# A minibinder on the helical face of NIF3

The binder covers an alanine-rich surface of NGG1p interacting factor 3 protein (NIF3) from Actinomycetes, formed by two helices and their neighboring loops. With such short side chains, the patch offers shallow nonpolar packing, bordered by charged residues and accessible backbone.

Target sequence: MTSARPDAPGSEGSRPLAPDASPPGRPTRSSGPLDVLVFYSPVEATETVLAAVFAAGAGAIGDYTECAWLVEGSGRFRPGSGARPAIGQVGELEELPEHRVEVVLPRHRRREVVAALRAAHPYEEPAFHVLETADIDPA

Starting binder, 84 residues: GVEILQLSVGRLGDRTIAVIIFRDDDSDPPSSGVARITMIAENGRIVEVLDIVFAILEGPDLPEEVREDFLEEAYERIEEELQQ

Co-folded model of the target and the binder:
């Protein structure tokens, strides 16, 4: 009996966040499905939030670690009466420089990555969403 | 005890924010997580701690005494960082 498929999502080895060194191709290897975390942070906090999500397992693409894409823009919000804002005052519109950040993550680490984001992010209610990627290497 | 793997200290507005990545190898299984400490700091010293958030990412919660010991070490490391 010859198995054409190597490991399921992620390899068992201790690799530099690239759990699978096998070449892509036949369904012999799959590193498991990926998600993309998109989050928004004040520009001063981005490095800190990235460190936390990387520690939770995000940001690995092959043998590359700490991978992210970011663009600077302007964030805006108005804290409501029940808010306890880190920046600004209840009822007043705030505008400030923010990064929009994209980071890949293994789908099975979604809960931990989101928990790390919420813990490290300075805002009470961080703006973020998670996108599921299509499977392009059939199982 | 709890090991601090990474400490980042920065400012946001008039507040100082520290984010700590930690691991506790004394639990079974080992615990790891993120802590954020929001504070007022002046002249390289913590004047007031405003908020503390813990998130356990792997393993069990930290017992209260372990959290307290960790926070004492964290405050010292934060002040060392602020005084550089």
């Amino acid at each position: 009996m010859t198995s054409a498929r190597p490991d399921a999502p992620g390899s068992e080895g201790s690799r530099p966040l690239a759990p699978d060194a096998s070449p892509p191709g036949r369904p012999t290897r799959s590193s498991g499905p990926l998600d993309v975390l998109v989050f928004y942070s004040p520009v001063e906090a981005t490095e800190t939030v990235l460190a936390a999500v990387f520690a939770a397992g995000a940001g690995a693409i092959g043998d590359y670690t700490e991978c992210a894409w970011l663009v600077e823009g302007s964030g805006r919000f108005r804290p409501g009466s029940g808010a306890r804002p880190a920046i600004g005052q209840v009822g007043e519109l705030e505008e400030l420089p923010e990064h929009r950040v994209e980071v890949v993550l293994p789908r099975h680490r979604r809960r931990e990555v989101v928990a790390a984001l919420r813990a490290a992010h300075p805002y009470e209610e961080p703006a973020f969403h998670v996108l599921e990627t299509a499977d392009i290497d059939p199982a | 005890g709890v090991e601090i793997l990474q400490l980042s200290v920065g400012r946001l507005g008039d507040r100082t924010i520290a984010v700590i990545i930690f691991r506790d190898d004394d639990s079974d299984p080992p615990s790891s997580g993120v802590a954020r400490i929001t504070m007022i700091a002046e002249n390289g010293r913590i004047v007031e701690v405003l908020d503390i958030v813990f998130a356990i990412l792997e393993g069990p919660d930290l017992p209260e005494e372990v959290r307290e010991d960790f926070l004492e070490e964290a405050y010292e490391r934060i002040e060392e960082e602020l005084q550089q």

The binder lays four strands across this face. All structures and outcomes here are computed, so statements about binding are predictions with no measured affinity behind them.

## 1. L57→F

Changing binder L57, on strand 4, to phenylalanine is predicted to make binding far worse. The leucine rests against target A56, E112, A115 and A116, while the variant has no reliable placement. The rigid ring probably needs more room than this spot offers.

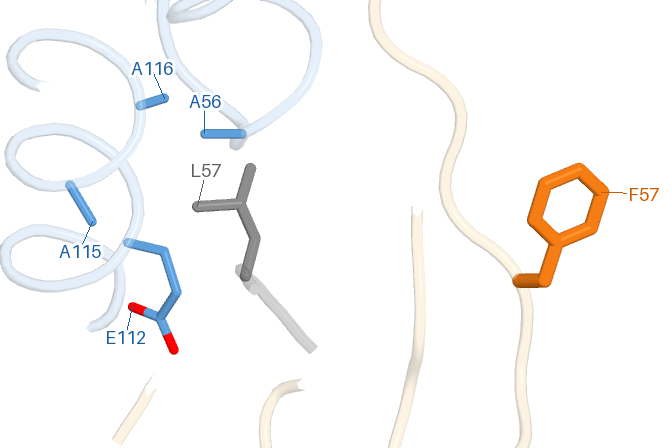
L57→F overlaid on the earlier pose near target A56, E112, A115 and A116, with the old side chain gray, the new one orange and target residues blue. Dashes in these pictures mark polar contacts in a single prediction; the text goes by what most predictions agree on, which may be fewer bonds.

## 2. R11→P

Proline at binder position 11, on strand 1, is superior by the score and joins the running best. The arginine only grazes target E44, and proline makes no lasting contact.

Elsewhere, binder S8 gains a hydrogen bond to target T48, binder L12 shifts from target P42 to A86, and binder A55 meets target A115. Binder V34 and R36 lose packing against target A116 and H121, respectively. The benefit seems indirect, perhaps from a more constrained backbone.

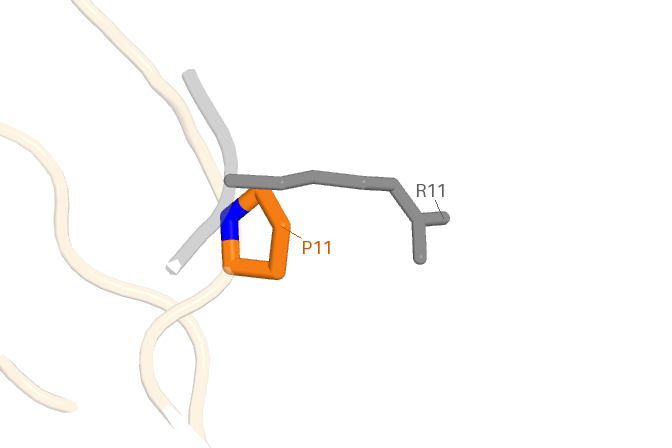
R11→P, with no target residue near enough to draw.

## 3. R36→Q

With glutamine replacing R36 on strand 3, the candidate is expected to be a much weaker binder. The arginine hydrogen-bonds to the backbone of target R118, A119 and H121, at a helix end, and packs against A119. The variant cannot be docked with confidence, possibly because glutamine lacks the reach and hydrogen-bond donors to do the same.

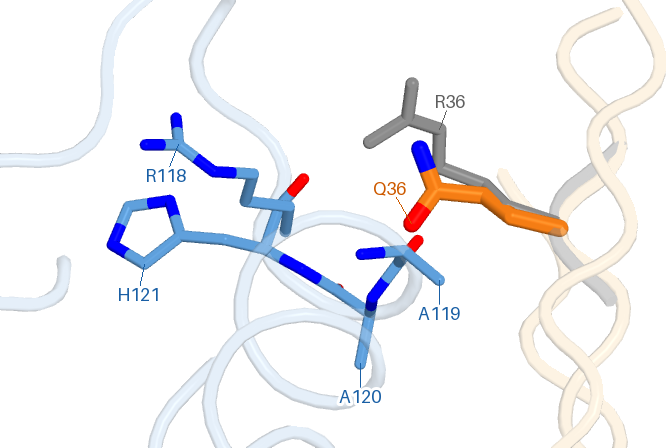
R36→Q overlaid on the earlier pose near target R118, A119 and H121.

## 4. E58→L

On strand 4, E58→L is computed to be strongly unfavorable. The binder's glutamate forms a salt bridge with target R109, which leucine cannot do, and no dependable complex emerges. That charge pair may help anchor the edge of the interface.

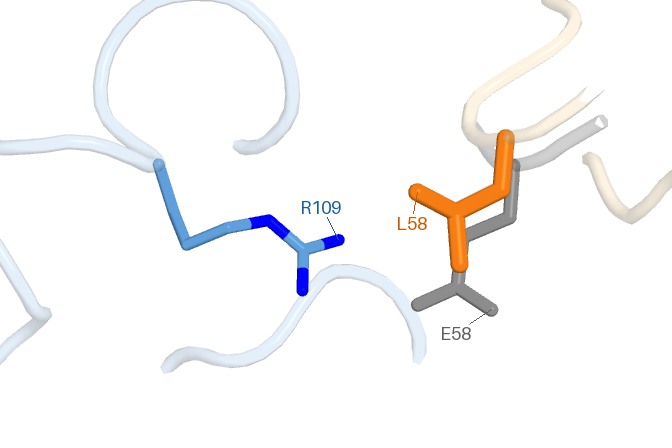
E58→L beside target R109.

## 5. V19→K

Lysine in place of V19, on strand 2, is expected to hurt badly. The valine packs against target T48 and A120, spanning the two helices. With lysine the binding mode becomes uncertain, plausibly because a charged group would be buried among largely nonpolar neighbors.

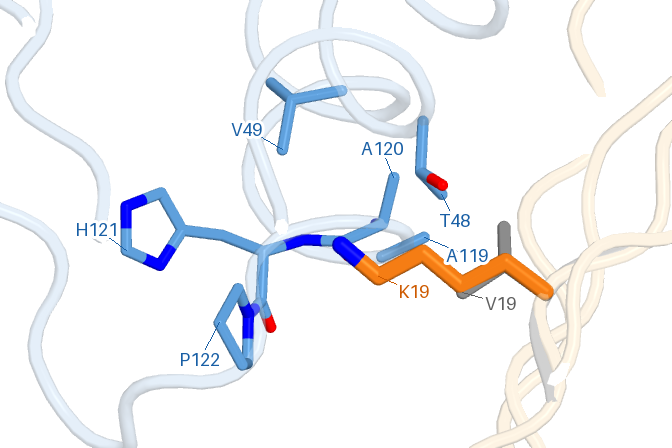
V19→K overlaid on the earlier pose near target T48, A119, A120 and P122.

## 6. E58→R

The charge reversal E58→R is inferior by the score. The salt bridge gives way to a positive charge close to target R109. Both replacements point to a preference for an acid here, although the contacts do not explain why arginine costs less than leucine.

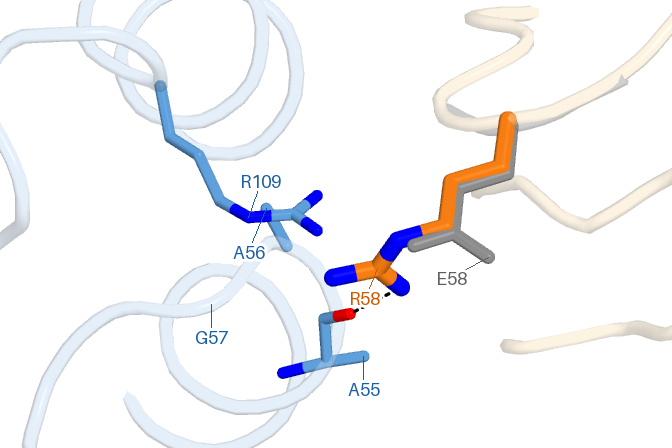
E58→R near target A55, A56 and R109.

## 7. I21→F

The strand 2 change I21→F is predicted to bind far worse. Phenylalanine keeps the isoleucine's contacts with target A51 and A55 and adds A52. However, binder V34 loses that same A52, and binder S8 loses its packing on target T48. The ring appears to gain its contact at its neighbors' expense.

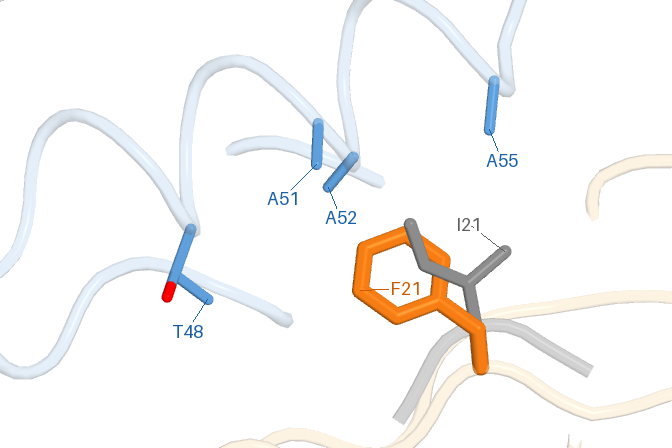
I21→F against target T48, A51, A52 and A55.

## 8. R36→E

An acid at binder position 36 is computed to be highly unfavorable. The arginine's bonds to the backbone of target R118, A119 and H121 have no replacement, and the pose is unresolved. A helix's C-terminal end presents carbonyl oxygens, which would likely repel glutamate.

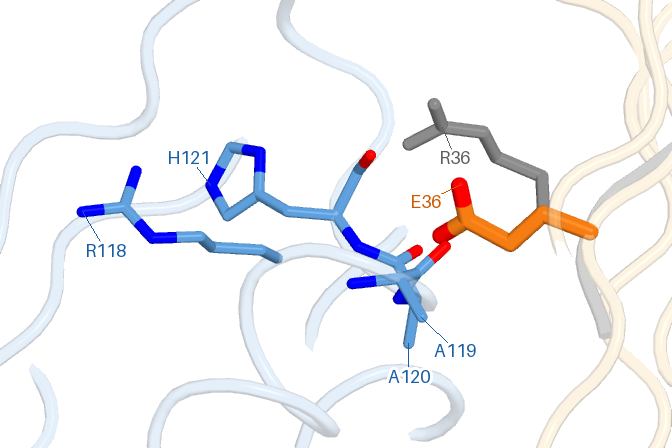
R36→E overlaid on the earlier pose near target R118, A119 and H121.

## 9. L57→S

L57→S is about level with the running best by the score, and leucine stays. Of the leucine's current partners, target A55, A56, E112 and A116, serine keeps only A56, but its backbone hydrogen-bonds to target R109. Binder I21 also picks up target A52, and binder V34 regains target A116. These gains may offset the lost packing.

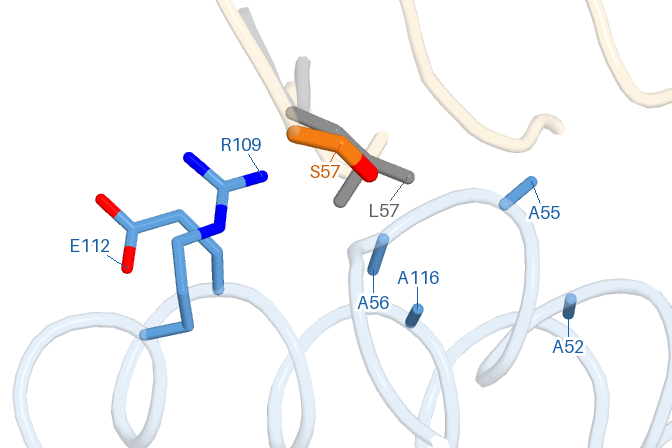
L57→S near target A56, R109, E112 and A116.

## 10. R36→T

Threonine at binder position 36 is expected to give a far weaker binder. It is probably too short to bridge the target backbone from R118 to H121, and the model finds no convincing arrangement. Given the glutamine and glutamate results, polarity alone seems insufficient here.

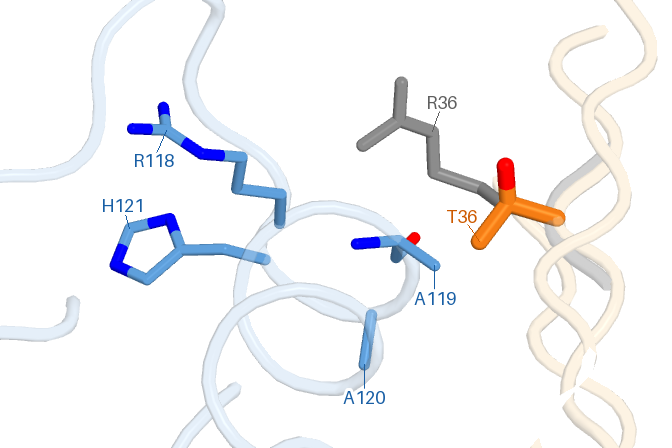
R36→T overlaid on the earlier pose near target R118, A119 and H121.

## 11. L57→V

L57→V is predicted to bind about as well as the running best, which is retained. Like serine, valine keeps only target A56 for packing and makes a backbone hydrogen bond to R109, while binder V34 recovers target A116. The position apparently tolerates shrinking, polar or not, much better than an aromatic ring.

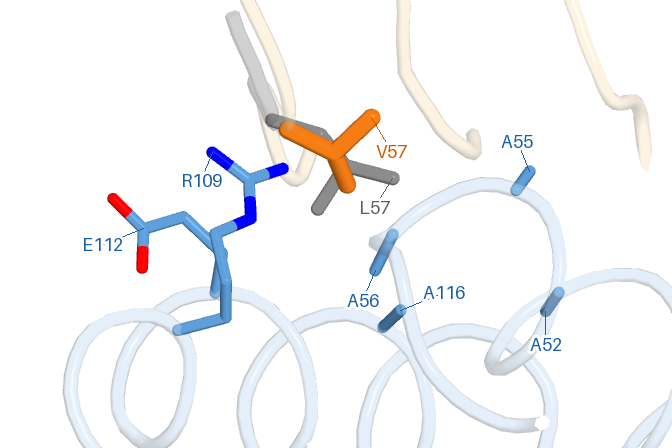
L57→V near target A56, R109, E112 and A116.

## 12. A55→M

Lengthening the binder's A55, on strand 4, to methionine is expected to hurt severely. Its methyl group sits against target A115, whereas the methionine variant has no trustworthy pose. Such a close approach probably leaves little space for a longer side chain.

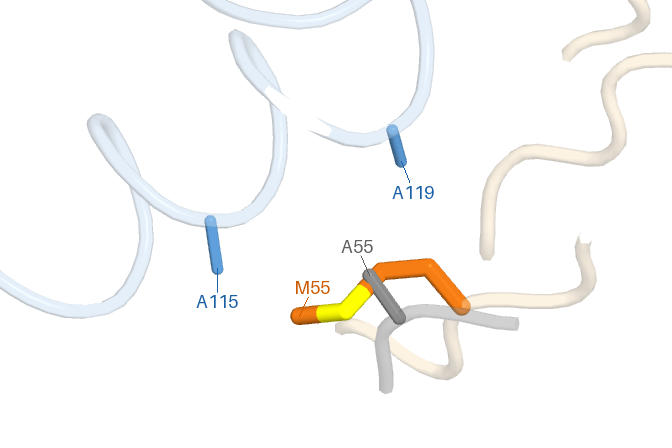
Binder A55→M beside target A115 and A119.

## 13. V34→P

By the score, V34→P on strand 3 is greatly inferior. The valine contacts target A52 and A119, one on each helix, and with proline the placement is doubtful. Proline lacks a backbone NH and may distort the strand that also carries binder R36.

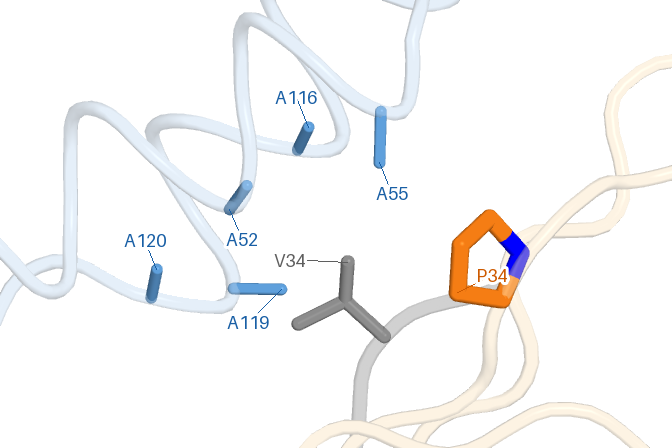
V34→P overlaid on the earlier pose near target A52, A116 and A119.

## 14. V53→A

Trimming V53 on strand 4 to alanine is predicted to worsen binding. The valine reaches target A119, while alanine has no persistent partner. Binder L12 regains target P42, but that apparently does not compensate for the missing packing.

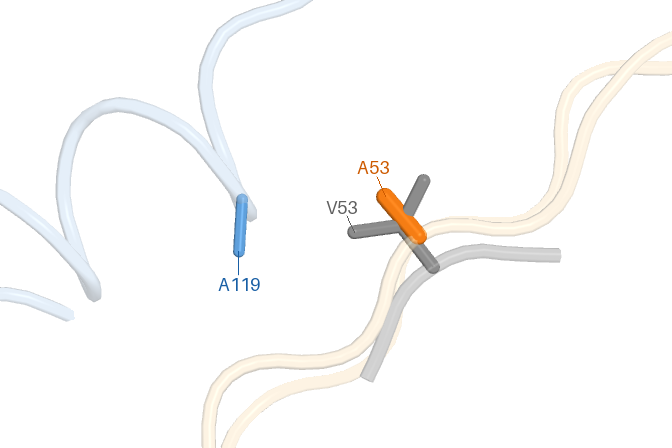
V53→A beside target A119.

## 15. G10→I

On strand 1, G10→I is computed to be strongly favorable and enters the running best. Glycine has no stable contact, whereas isoleucine packs against target E44, A45 and T48. It likely fills vacant space, and its branched shape suits a strand.

Binder L12 also moves from target A86 back to P42, while binder R15 now packs on A86 and hydrogen-bonds to the backbone of target R84.

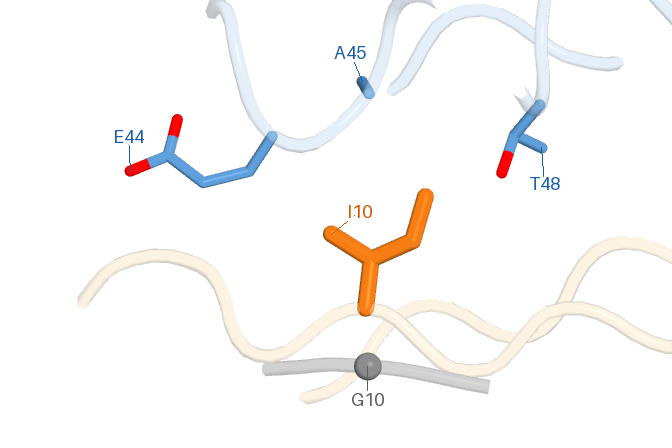
G10→I against target E44, A45 and T48.

## 16. R15→M

Methionine for R15, on strand 2, is expected to yield a much weaker binder. The arginine hydrogen-bonds to the backbone of target R84 and P85 and lies against A86. Methionine is also long, but its side chain cannot donate those bonds, which may be why no well-defined complex is found.

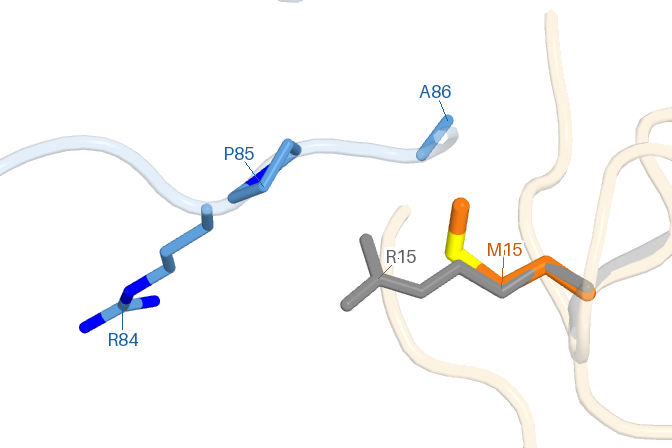
R15→M overlaid on the earlier pose near target R84, P85 and A86.

## 17. I17→F

The change I17→F, on strand 2, is expected to help and is kept. Isoleucine touches target P122, and phenylalanine reaches both P122 and A86, while binder L12 adds target E44. Aromatic rings pack well against proline, and these loops seem to offer the necessary room.

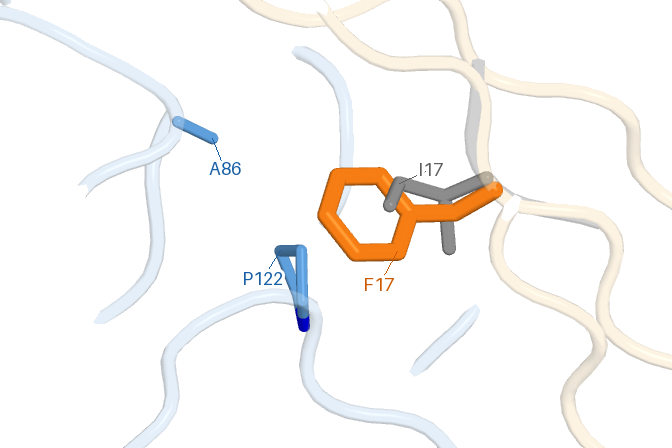
I17→F against target A86 and P122.

## What this target wants from a binder

The best design overall carries G10→I/R11→P/I17→F. It has a confidently modelled interface and is predicted to bind far better than the starting design.

Final binder: GVEILQLSVIPLGDRTFAVIIFRDDDSDPPSSGVARITMIAENGRIVEVLDIVFAILEGPDLPEEVREDFLEEAYERIEEELQQ

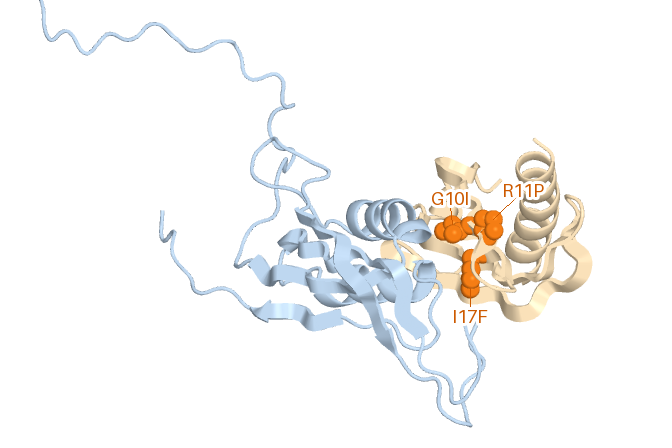
The final complex, with the target pale blue, the binder pale orange and side chains that differ from the start as orange spheres.

Over the target's helices, the predictions favor closely fitted aliphatic side chains: binder I10, V19, I21, V34 and V53, with a small alanine at 55. Binder S8 adds a hydrogen bond to target T48. Toward the loops, they favor binder F17 against target A86 and P122, alongside binder L12, and proline at the non-contacting position 11.

Around this packing, the predictions favor binder R36 and R15 for hydrogen bonds to the target backbone, and binder E58 opposite target R109. Binder position 57 accepts leucine, valine or serine about equally.

They argue against replacing those charged residues, adding rings at binder positions 21 or 57, lengthening 55, shortening 53, or placing lysine at 19 or proline at 34. Extra bulk appears to pay only where the interface leaves space for it.